# Substitutions in a minibinder against a Pseudomonas Mov34/MPN/PAD-1 family protein

The target is a Mov34/MPN/PAD-1 family protein from Pseudomonas.

Target sequence: MCQEIVFSWFDGQTRYVLIDQAPWSFLNSNAQFQSNSNEAGGILLGYRAGANIHIISATGPLPGDRRSRISFDRLDPGHQIAASEAWATSGGRIDYIGDWHTHPQRVPTPSSKDYLEWKKLIASVHALHLFAIVGTSQVRIWLSSELDRKIVPAFRT

Starting binder: SMVKMSDELLQAIIDTIEMLLKSDLVIPRDKKAFREYLKVFKEAKKKGEAERSDVYAIAAYFLLVQDMDPSGRAVAVGNKIHDFLQANQ

A model of the two together, with the target as the first chain:
Amino acid sequence: MCQEIVFSWFDGQTRYVLIDQAPWSFLNSNAQFQSNSNEAGGILLGYRAGANIHIISATGPLPGDRRSRISFDRLDPGHQIAASEAWATSGGRIDYIGDWHTHPQRVPTPSSKDYLEWKKLIASVHALHLFAIVGTSQVRIWLSSELDRKIVPAFRT
Amino acid sequence: SMVKMSDELLQAIIDTIEMLLKSDLVIPRDKKAFREYLKVFKEAKKKGEAERSDVYAIAAYFLLVQDMDPSGRAVAVGNKIHDFLQANQ
């Protein structure tokens, strides 16, 4: 049995997000199980093939990021450097696919701040973008629709 | 959970993986995954059934390699798998 994780979502037709075990384990290892844990976050790197996505790595919190129990501001230039390096060394095949952060909730929901930040990212990014929130019991994923740019939930298959 | 699958569909999956493994266009990390799935689906063909999670994963992979497969066969088989999964929920 292979260990890849699959989410599906609908954007005119069923689309898939495939996540390798390593980034999946890394995201879950950052979950806020302790009451005093700061939010973690970073970017997701991978491949696009039309509206299908393959996540192969993630960055995590870096010293320049600003963190609290209820917020994560991705400020460290290391995230962009990692994305630029992956893009350059892969001949443009591996790219910045999305953002992730944690919530101390079992089943996480985006805050009003999250939603506003996501809309800003969607407006600035030409390609479809993935948003992940890591809760203590599950990871939830949303994507920007290629049809109308709305934020659409994905579901684990 | 296990899902029963036709011999025809399982053979199409196996043939498609073997095609992708012979291709110079498929990157090594995806070939590594396809070698593992080849073992999985050869075993599945002997039993006439596969883990539902493996069936979803191979469908996703076939759709993800579309730029590495100018024949379009991987996408076509990926879509057949998707149709099967929708009909057998």
């Amino acid at each position: 049995m292979c260990q890849e994780i699959v989410f599906s979502w609908f954007d005119g037709q069923t689309r898939y997000v495939l996540i390798d075990q390593a980034p999946w384990s890394f995201l879950n290892s950052n979950a806020q199980f302790q009451s005093n844990s700061n939010e973690a976050g970073g970017i997701l790197l991978g491949y696009r093939a039309g509206a299908n996505i393959h996540i192969i790595s993630a960055t995590g919190p870096l010293p320049g990021d600003r963190r609290s129990r209820i917020s994560f501001d991705r400020l460290d230039p290391g995230h962009q450097i990692a994305a630029s390096e992956a893009w350059a060394t892969s001949g443009g095949r591996i790219d910045y696919i999305g953002d992730w952060h944690t919530h101390p909730q079992r089943v996480p929901t985006p805050s009003s701040k999250d939603y506003l930040e996501w809309k800003k990212l969607i407006a600035s990014v030409h390609a479809l973008h993935l948003f992940a929130i890591v809760g203590t019991s599950q990871v939830r994923i949303w994507l920007s629709s290629e049809l109308d740019r709305k934020i659409v939930p994905a579901f684990r298959t | 959970s296990m899902v029963k699958m036709s011999d025809e569909l399982l053979q199409a999956i196996i043939d498609t993986i073997e095609m992708l493994l012979k291709s110079d266009l498929v990157i090594p990390r995806d070939k590594k995954a396809f070698r593992e799935y080849l073992k999985v689906f050869k075993e599945a063909k002997k039993k006439g059934e596969a883990e539902r999670s493996d069936v979803y994963a191979i469908a996703a992979y076939f759709l993800l390699v579309q730029d590495m497969d100018p024949s379009g066969r991987a996408v076509a088989v990926g879509n057949k798998i998707h149709d099967f999964l929708q009909a057998n929920q």

Nothing here is measured in a lab: the structures are computed, and each effect is a prediction model's judgment of the interface.

## Y56T

Binder Y56, on helix 3, rests against target Y16 and T157. What happens with threonine there?

Prediction: The mutant ranks far worse than the starting design, which remains the reference (the best design so far). It has no reliable placement on the target, probably because threonine cannot cover the surface the ring does.

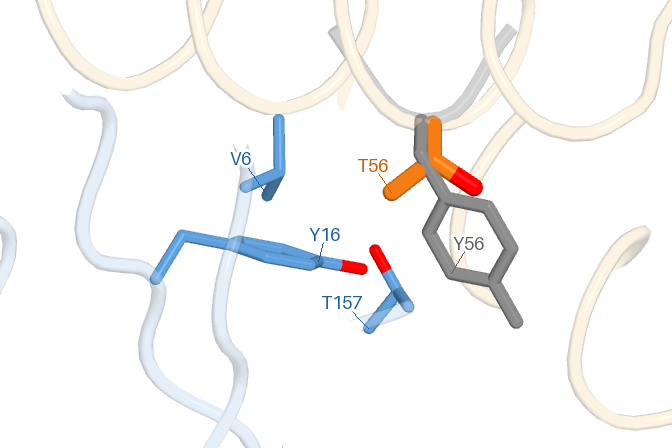
Y56T with target V6, Y16 and T157, showing the old side chain in gray, the new one in orange and target residues in blue. Here and below, any dashes link polar atoms that lie close in one sampled model; the text goes by what most predictions agree on, which may be fewer bonds.

## Y37F

On helix 2, binder Y37 touches target C2 and E4 and hydrogen-bonds to E4. How does phenylalanine compare?

Prediction: It is expected to hurt badly, and the binding pose becomes uncertain. Only the hydroxyl is removed, which suggests that the hydrogen bond matters.

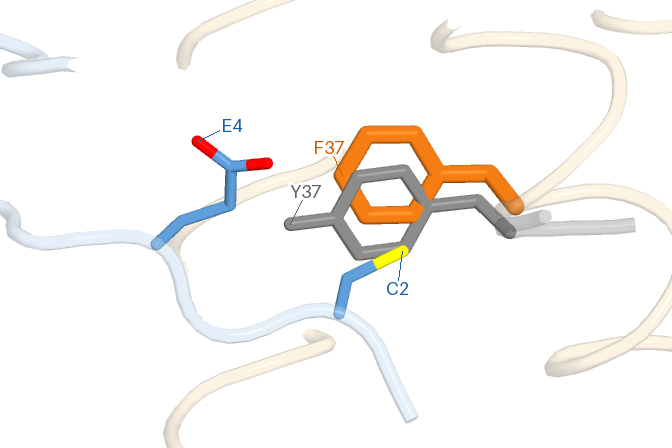
Y37F beside target C2 and E4.

## Y37Q

What if glutamine, which can also donate hydrogen bonds, replaces binder Y37 against target C2 and E4?

Prediction: This mutant ranks far worse and does not dock convincingly. A shorter, flexible side chain may fail to hold its donor where the ring holds the hydroxyl.

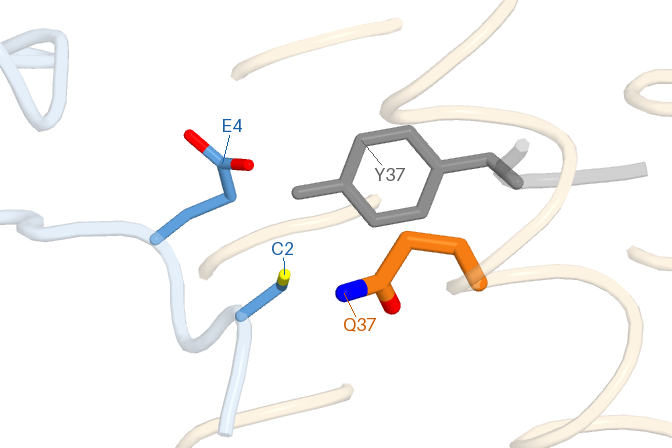
Y37Q beside target C2 and E4.

## A33L

Binder A33, on helix 2, only grazes target E4. What does the larger leucine do?

Prediction: The ranking falls steeply, and no dependable pose emerges. There may be too little room for the added bulk.

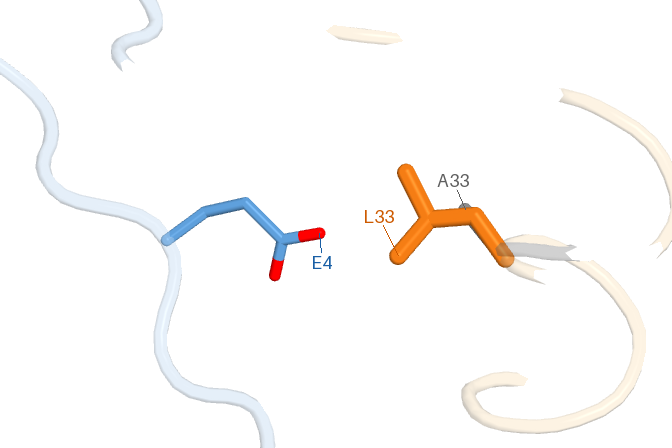
A33L laid onto the reference pose, near target E4.

## L64Y

Binder L64, on helix 3, nestles among target L18, N52, I53 and H54. How does tyrosine fare there?

Prediction: It ranks far worse, leaving the binder's placement unclear. The ring is probably too large for this spot.

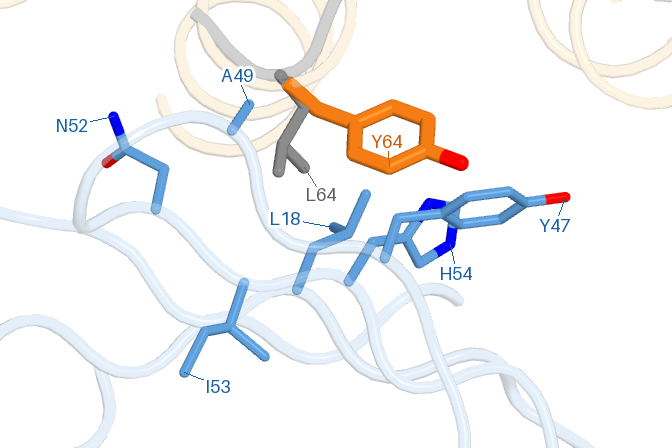
L64Y laid onto the reference pose, with target L18, Y47, A49, N52, I53 and H54.

## A57P

Binder A57, on helix 3, lightly brushes target V6. What follows from a proline?

Prediction: The mutant ranks far better and becomes the reference. Binder P57 and Y56 now both pack against target V6. Binder A60 also gains target L18 and binder I27 gains target R93, while binder R29 loses target Y47. Proline's ring adds nonpolar surface and restricts the backbone, which may seat the helix more snugly.

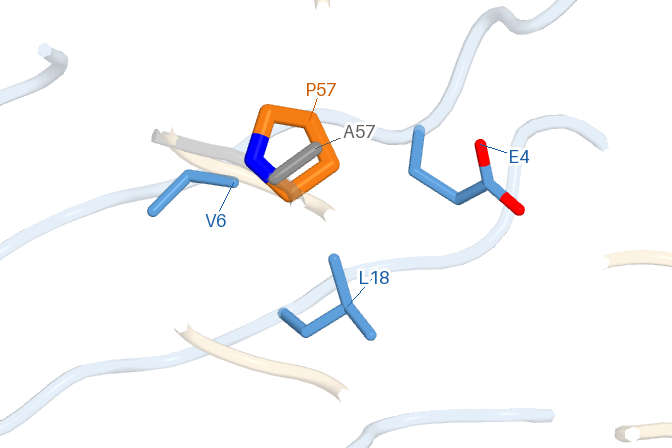
A57P with target E4, V6 and L18.

## Y37V

With P57 carried forward, binder Y37 still contacts target C2 and hydrogen-bonds to target E4. What does valine do here?

Prediction: Valine is expected to hurt greatly, with no trustworthy pose. The likely cause is that it has neither tyrosine's reach nor its hydroxyl.

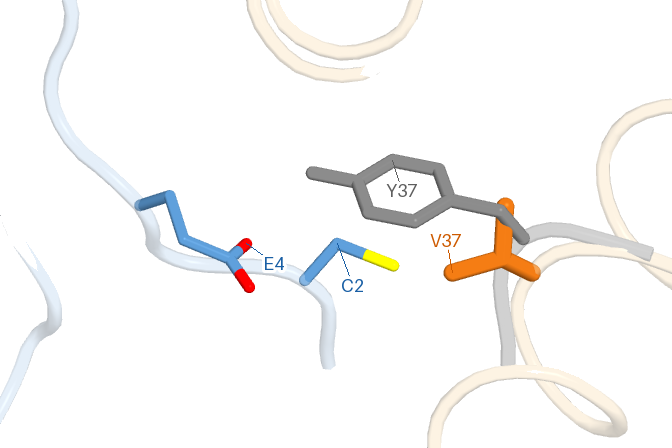
Y37V laid onto the reference pose, near target C2 and E4.

## Q86K

Binder Q86, on helix 4, makes glancing contact with target T14. What is the effect of a positively charged lysine?

Prediction: The mutant ranks worse. K86 keeps no consistent contact with the target, but losing so faint a touch does not clearly explain the drop.

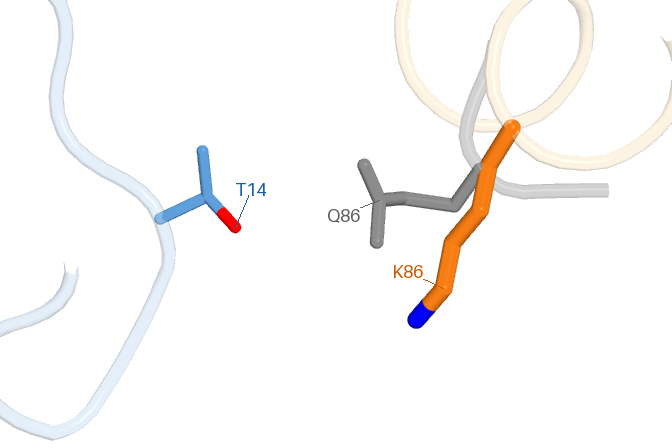
Q86K near target T14.

## L64Q

Suppose glutamine takes the place of binder L64 against target L18, N52, I53 and H54. How does the design respond?

Prediction: It ranks far worse and cannot be placed with confidence. Glutamine is close to leucine in size, so burying its polar amide is the likelier problem.

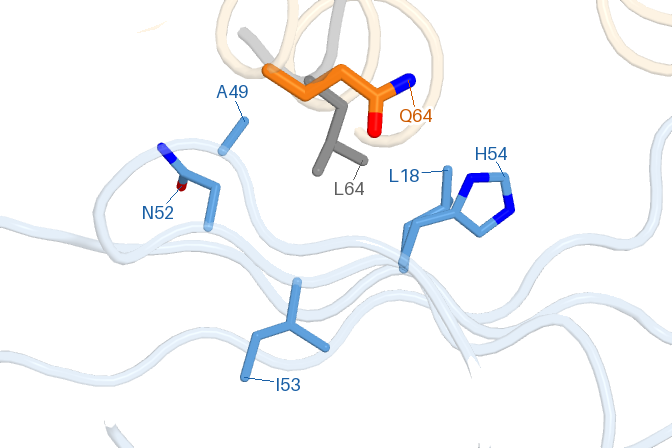
L64Q laid onto the reference pose, with target L18, A49, N52, I53 and H54.

## Y37F alongside P57

Binder Y37 lies against target C2 and E4, hydrogen-bonding to the latter. How does phenylalanine fare now that the reference carries P57?

Prediction: Once again it ranks far worse, with an uncertain pose. The same result in both backgrounds strengthens the case for the hydroxyl.

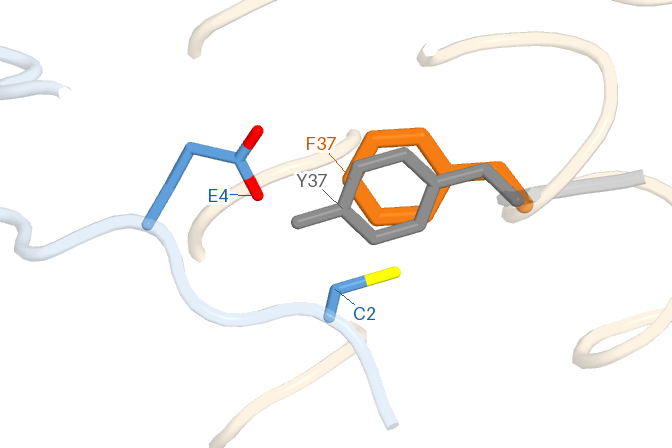
Y37F with target C2 and E4.

## R29K

Binder R29, on helix 2, forms a salt bridge with target D20 and leans on target I56. What changes with lysine?

Prediction: The substitution is expected to help, and this mutant becomes the reference. K29 keeps both interactions and also packs against target D20. Elsewhere, binder E36 meets target M1, and binder M68 meets target Y47. The shorter side chain may deliver the same charge with a closer fit.

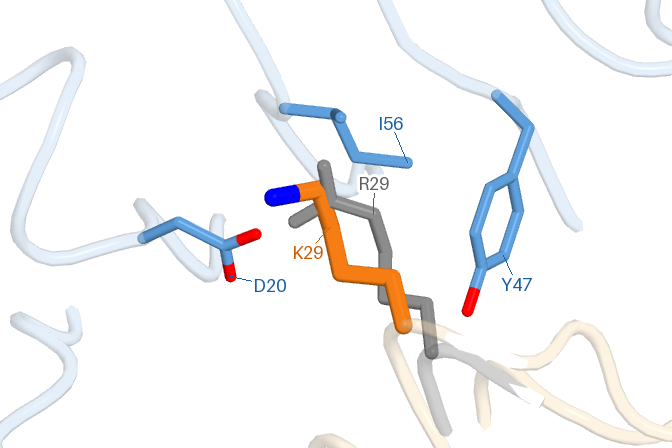
R29K with target D20, Y47 and I56.

## L64A

In this reference, binder L64 touches target L18, Y47, N52, I53 and H54. What about alanine?

Prediction: It ranks worse. A64 only skims target Y47, A49, N52 and H54, although binder A60, L63 and H82 gain packing with target V6, N52 and Y16, respectively. Those gains apparently do not make up for the space leucine leaves empty.

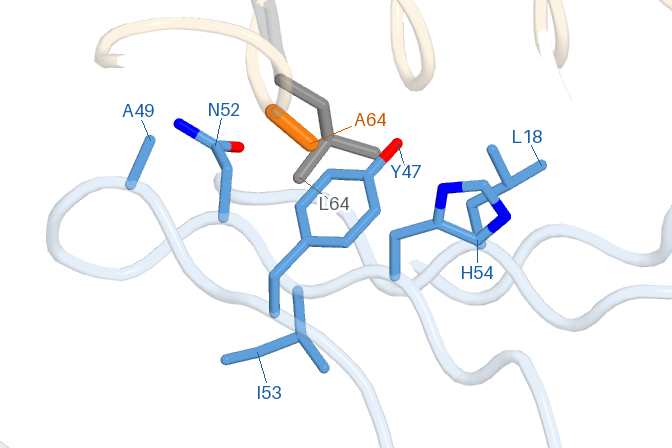
L64A with target L18, Y47, A49, N52, I53 and H54.

## Y61M

Binder Y61, on helix 3, hydrogen-bonds to target E4 and lies against target E4, L18 and H54. How does methionine compare?

Prediction: The mutant falls far below the reference, without a reliable pose. Methionine is nonpolar but lacks the flat ring and the hydroxyl, and either loss could be responsible.

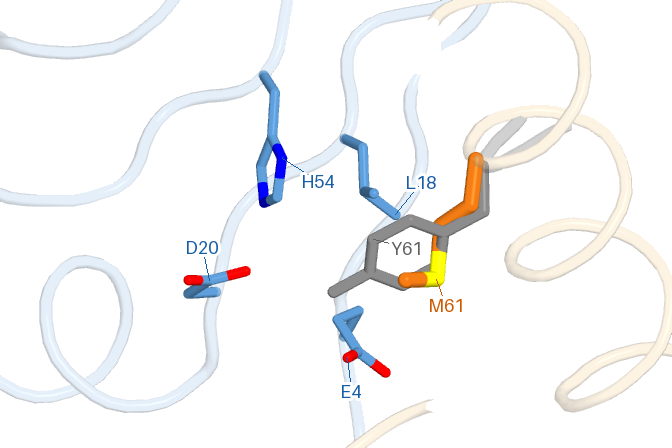
Y61M laid onto the reference pose, with target E4, L18, D20 and H54.

## A60S

On helix 3, binder A60 sits against target Y16 and L18. What happens when serine adds a hydroxyl?

Prediction: This small change is expected to hurt severely, and docking becomes doubtful. The hydroxyl may be buried without a partner, and serine also favors helices less than alanine does.

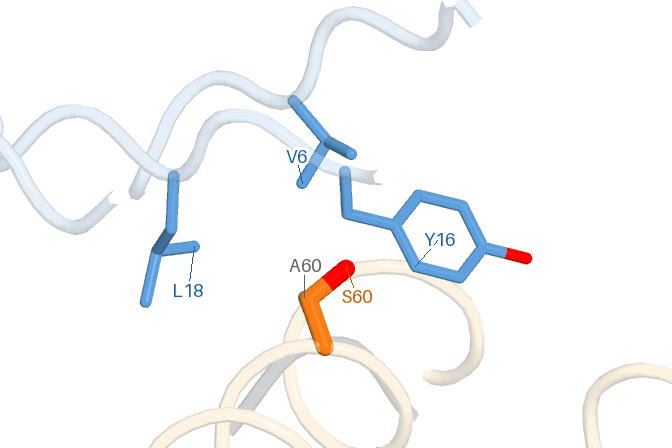
A60S laid onto the reference pose, with target V6, Y16 and L18.

## D30Y

Binder D30, on helix 2, hydrogen-bonds to target Y47. What does tyrosine do in its place?

Prediction: The mutant ranks better and is the new reference. Y30 packs against target Y47 and H54 and hydrogen-bonds to H54. Binder K29 gains target Y47, binder L63 gains target N52, and binder H82 adds a hydrogen bond to target T14. Meanwhile, binder E36 loses target M1, and binder L64 and M68 lose target Y47. The ring plausibly covers this aromatic patch better than aspartate while still offering a polar tip.

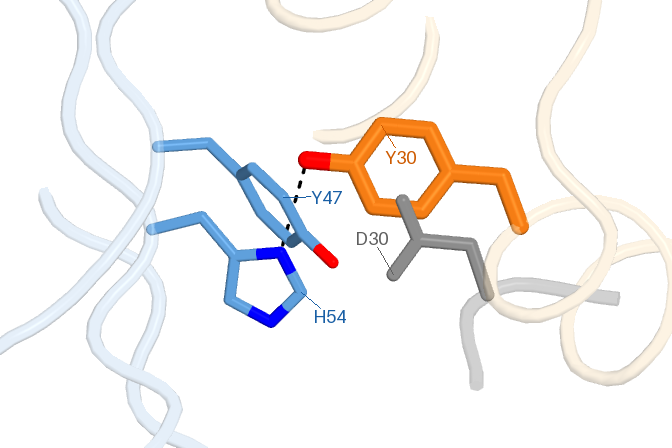
D30Y with target Y47 and H54.

## A60K

Binder A60 still faces target Y16 and L18. How does lysine fare there?

Prediction: It ranks far worse, and no convincing complex results. A long, charged side chain probably cannot fit a close nonpolar contact.

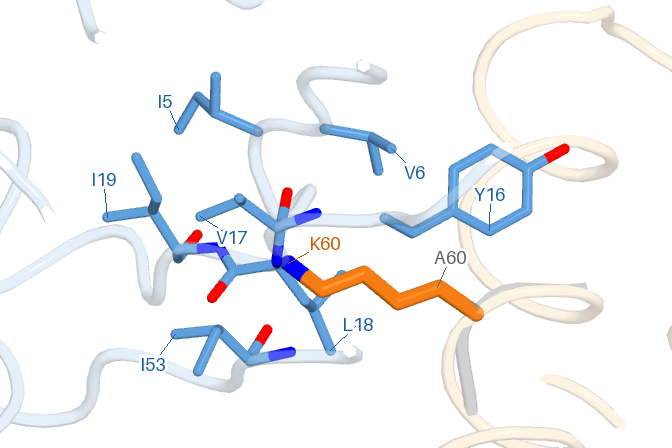
A60K laid onto the reference pose, with target residues including V6, Y16, L18 and I53.

## Y61W

Binder Y61 contacts target L18 and H54 and hydrogen-bonds to target E4. What does tryptophan, another aromatic donor, do?

Prediction: It is expected to hurt greatly, even though W61 keeps the same partners and the hydrogen bond. Binder I27, Y56 and A60 lose target R93, V6 and L18, respectively, so the larger ring may nudge the rest of the interface apart.

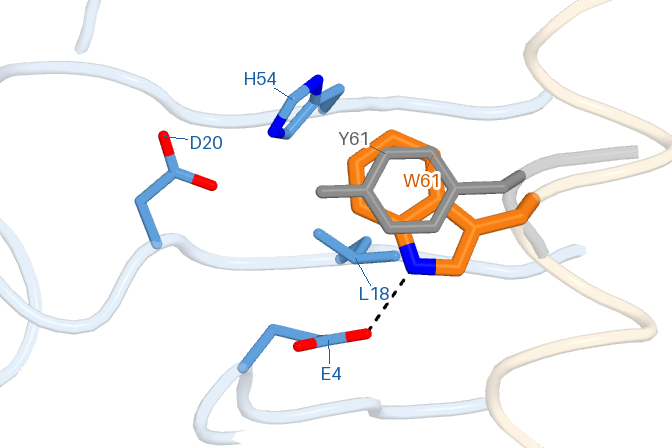
Y61W with target E4, L18, D20 and H54.

## The design with R29K, D30Y and A57P

The best design overall carries these three substitutions. It ranks far better than the start, and its interface is predicted with confidence.

Final binder: SMVKMSDELLQAIIDTIEMLLKSDLVIPKYKKAFREYLKVFKEAKKKGEAERSDVYPIAAYFLLVQDMDPSGRAVAVGNKIHDFLQANQ

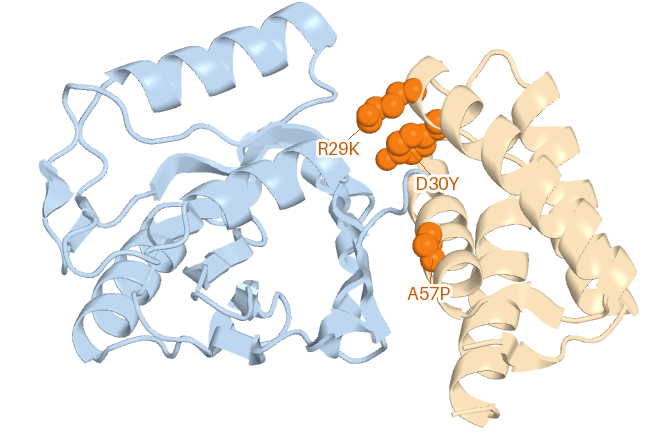
The final complex, with the target pale blue, the binder pale orange and the side chains from R29K, D30Y and A57P as orange spheres.

## What this target wants from a binder

The predictions favor a closely fitted, largely nonpolar helix 3 against the target's strands. Binder Y56 supplies a ring near target Y16 and T157, and binder P57 meets target V6. Binder A60 stays small beside target Y16 and L18, while binder L64 offers a medium-sized aliphatic group to target L18, N52, I53 and H54.

Around that core, they favor tyrosines that both pack and hydrogen-bond: binder Y37 and Y61 at target E4, and binder Y30 at target H54. Opposite target D20, lysine is preferred to arginine at binder position 29.

On the binder, the predictions argue against removing the hydroxyl at 37, shrinking 56, adding bulk at 33, or putting polarity or charge at 60. They also disfavor a larger, smaller or polar residue at 64, methionine or tryptophan at 61, and lysine at 86.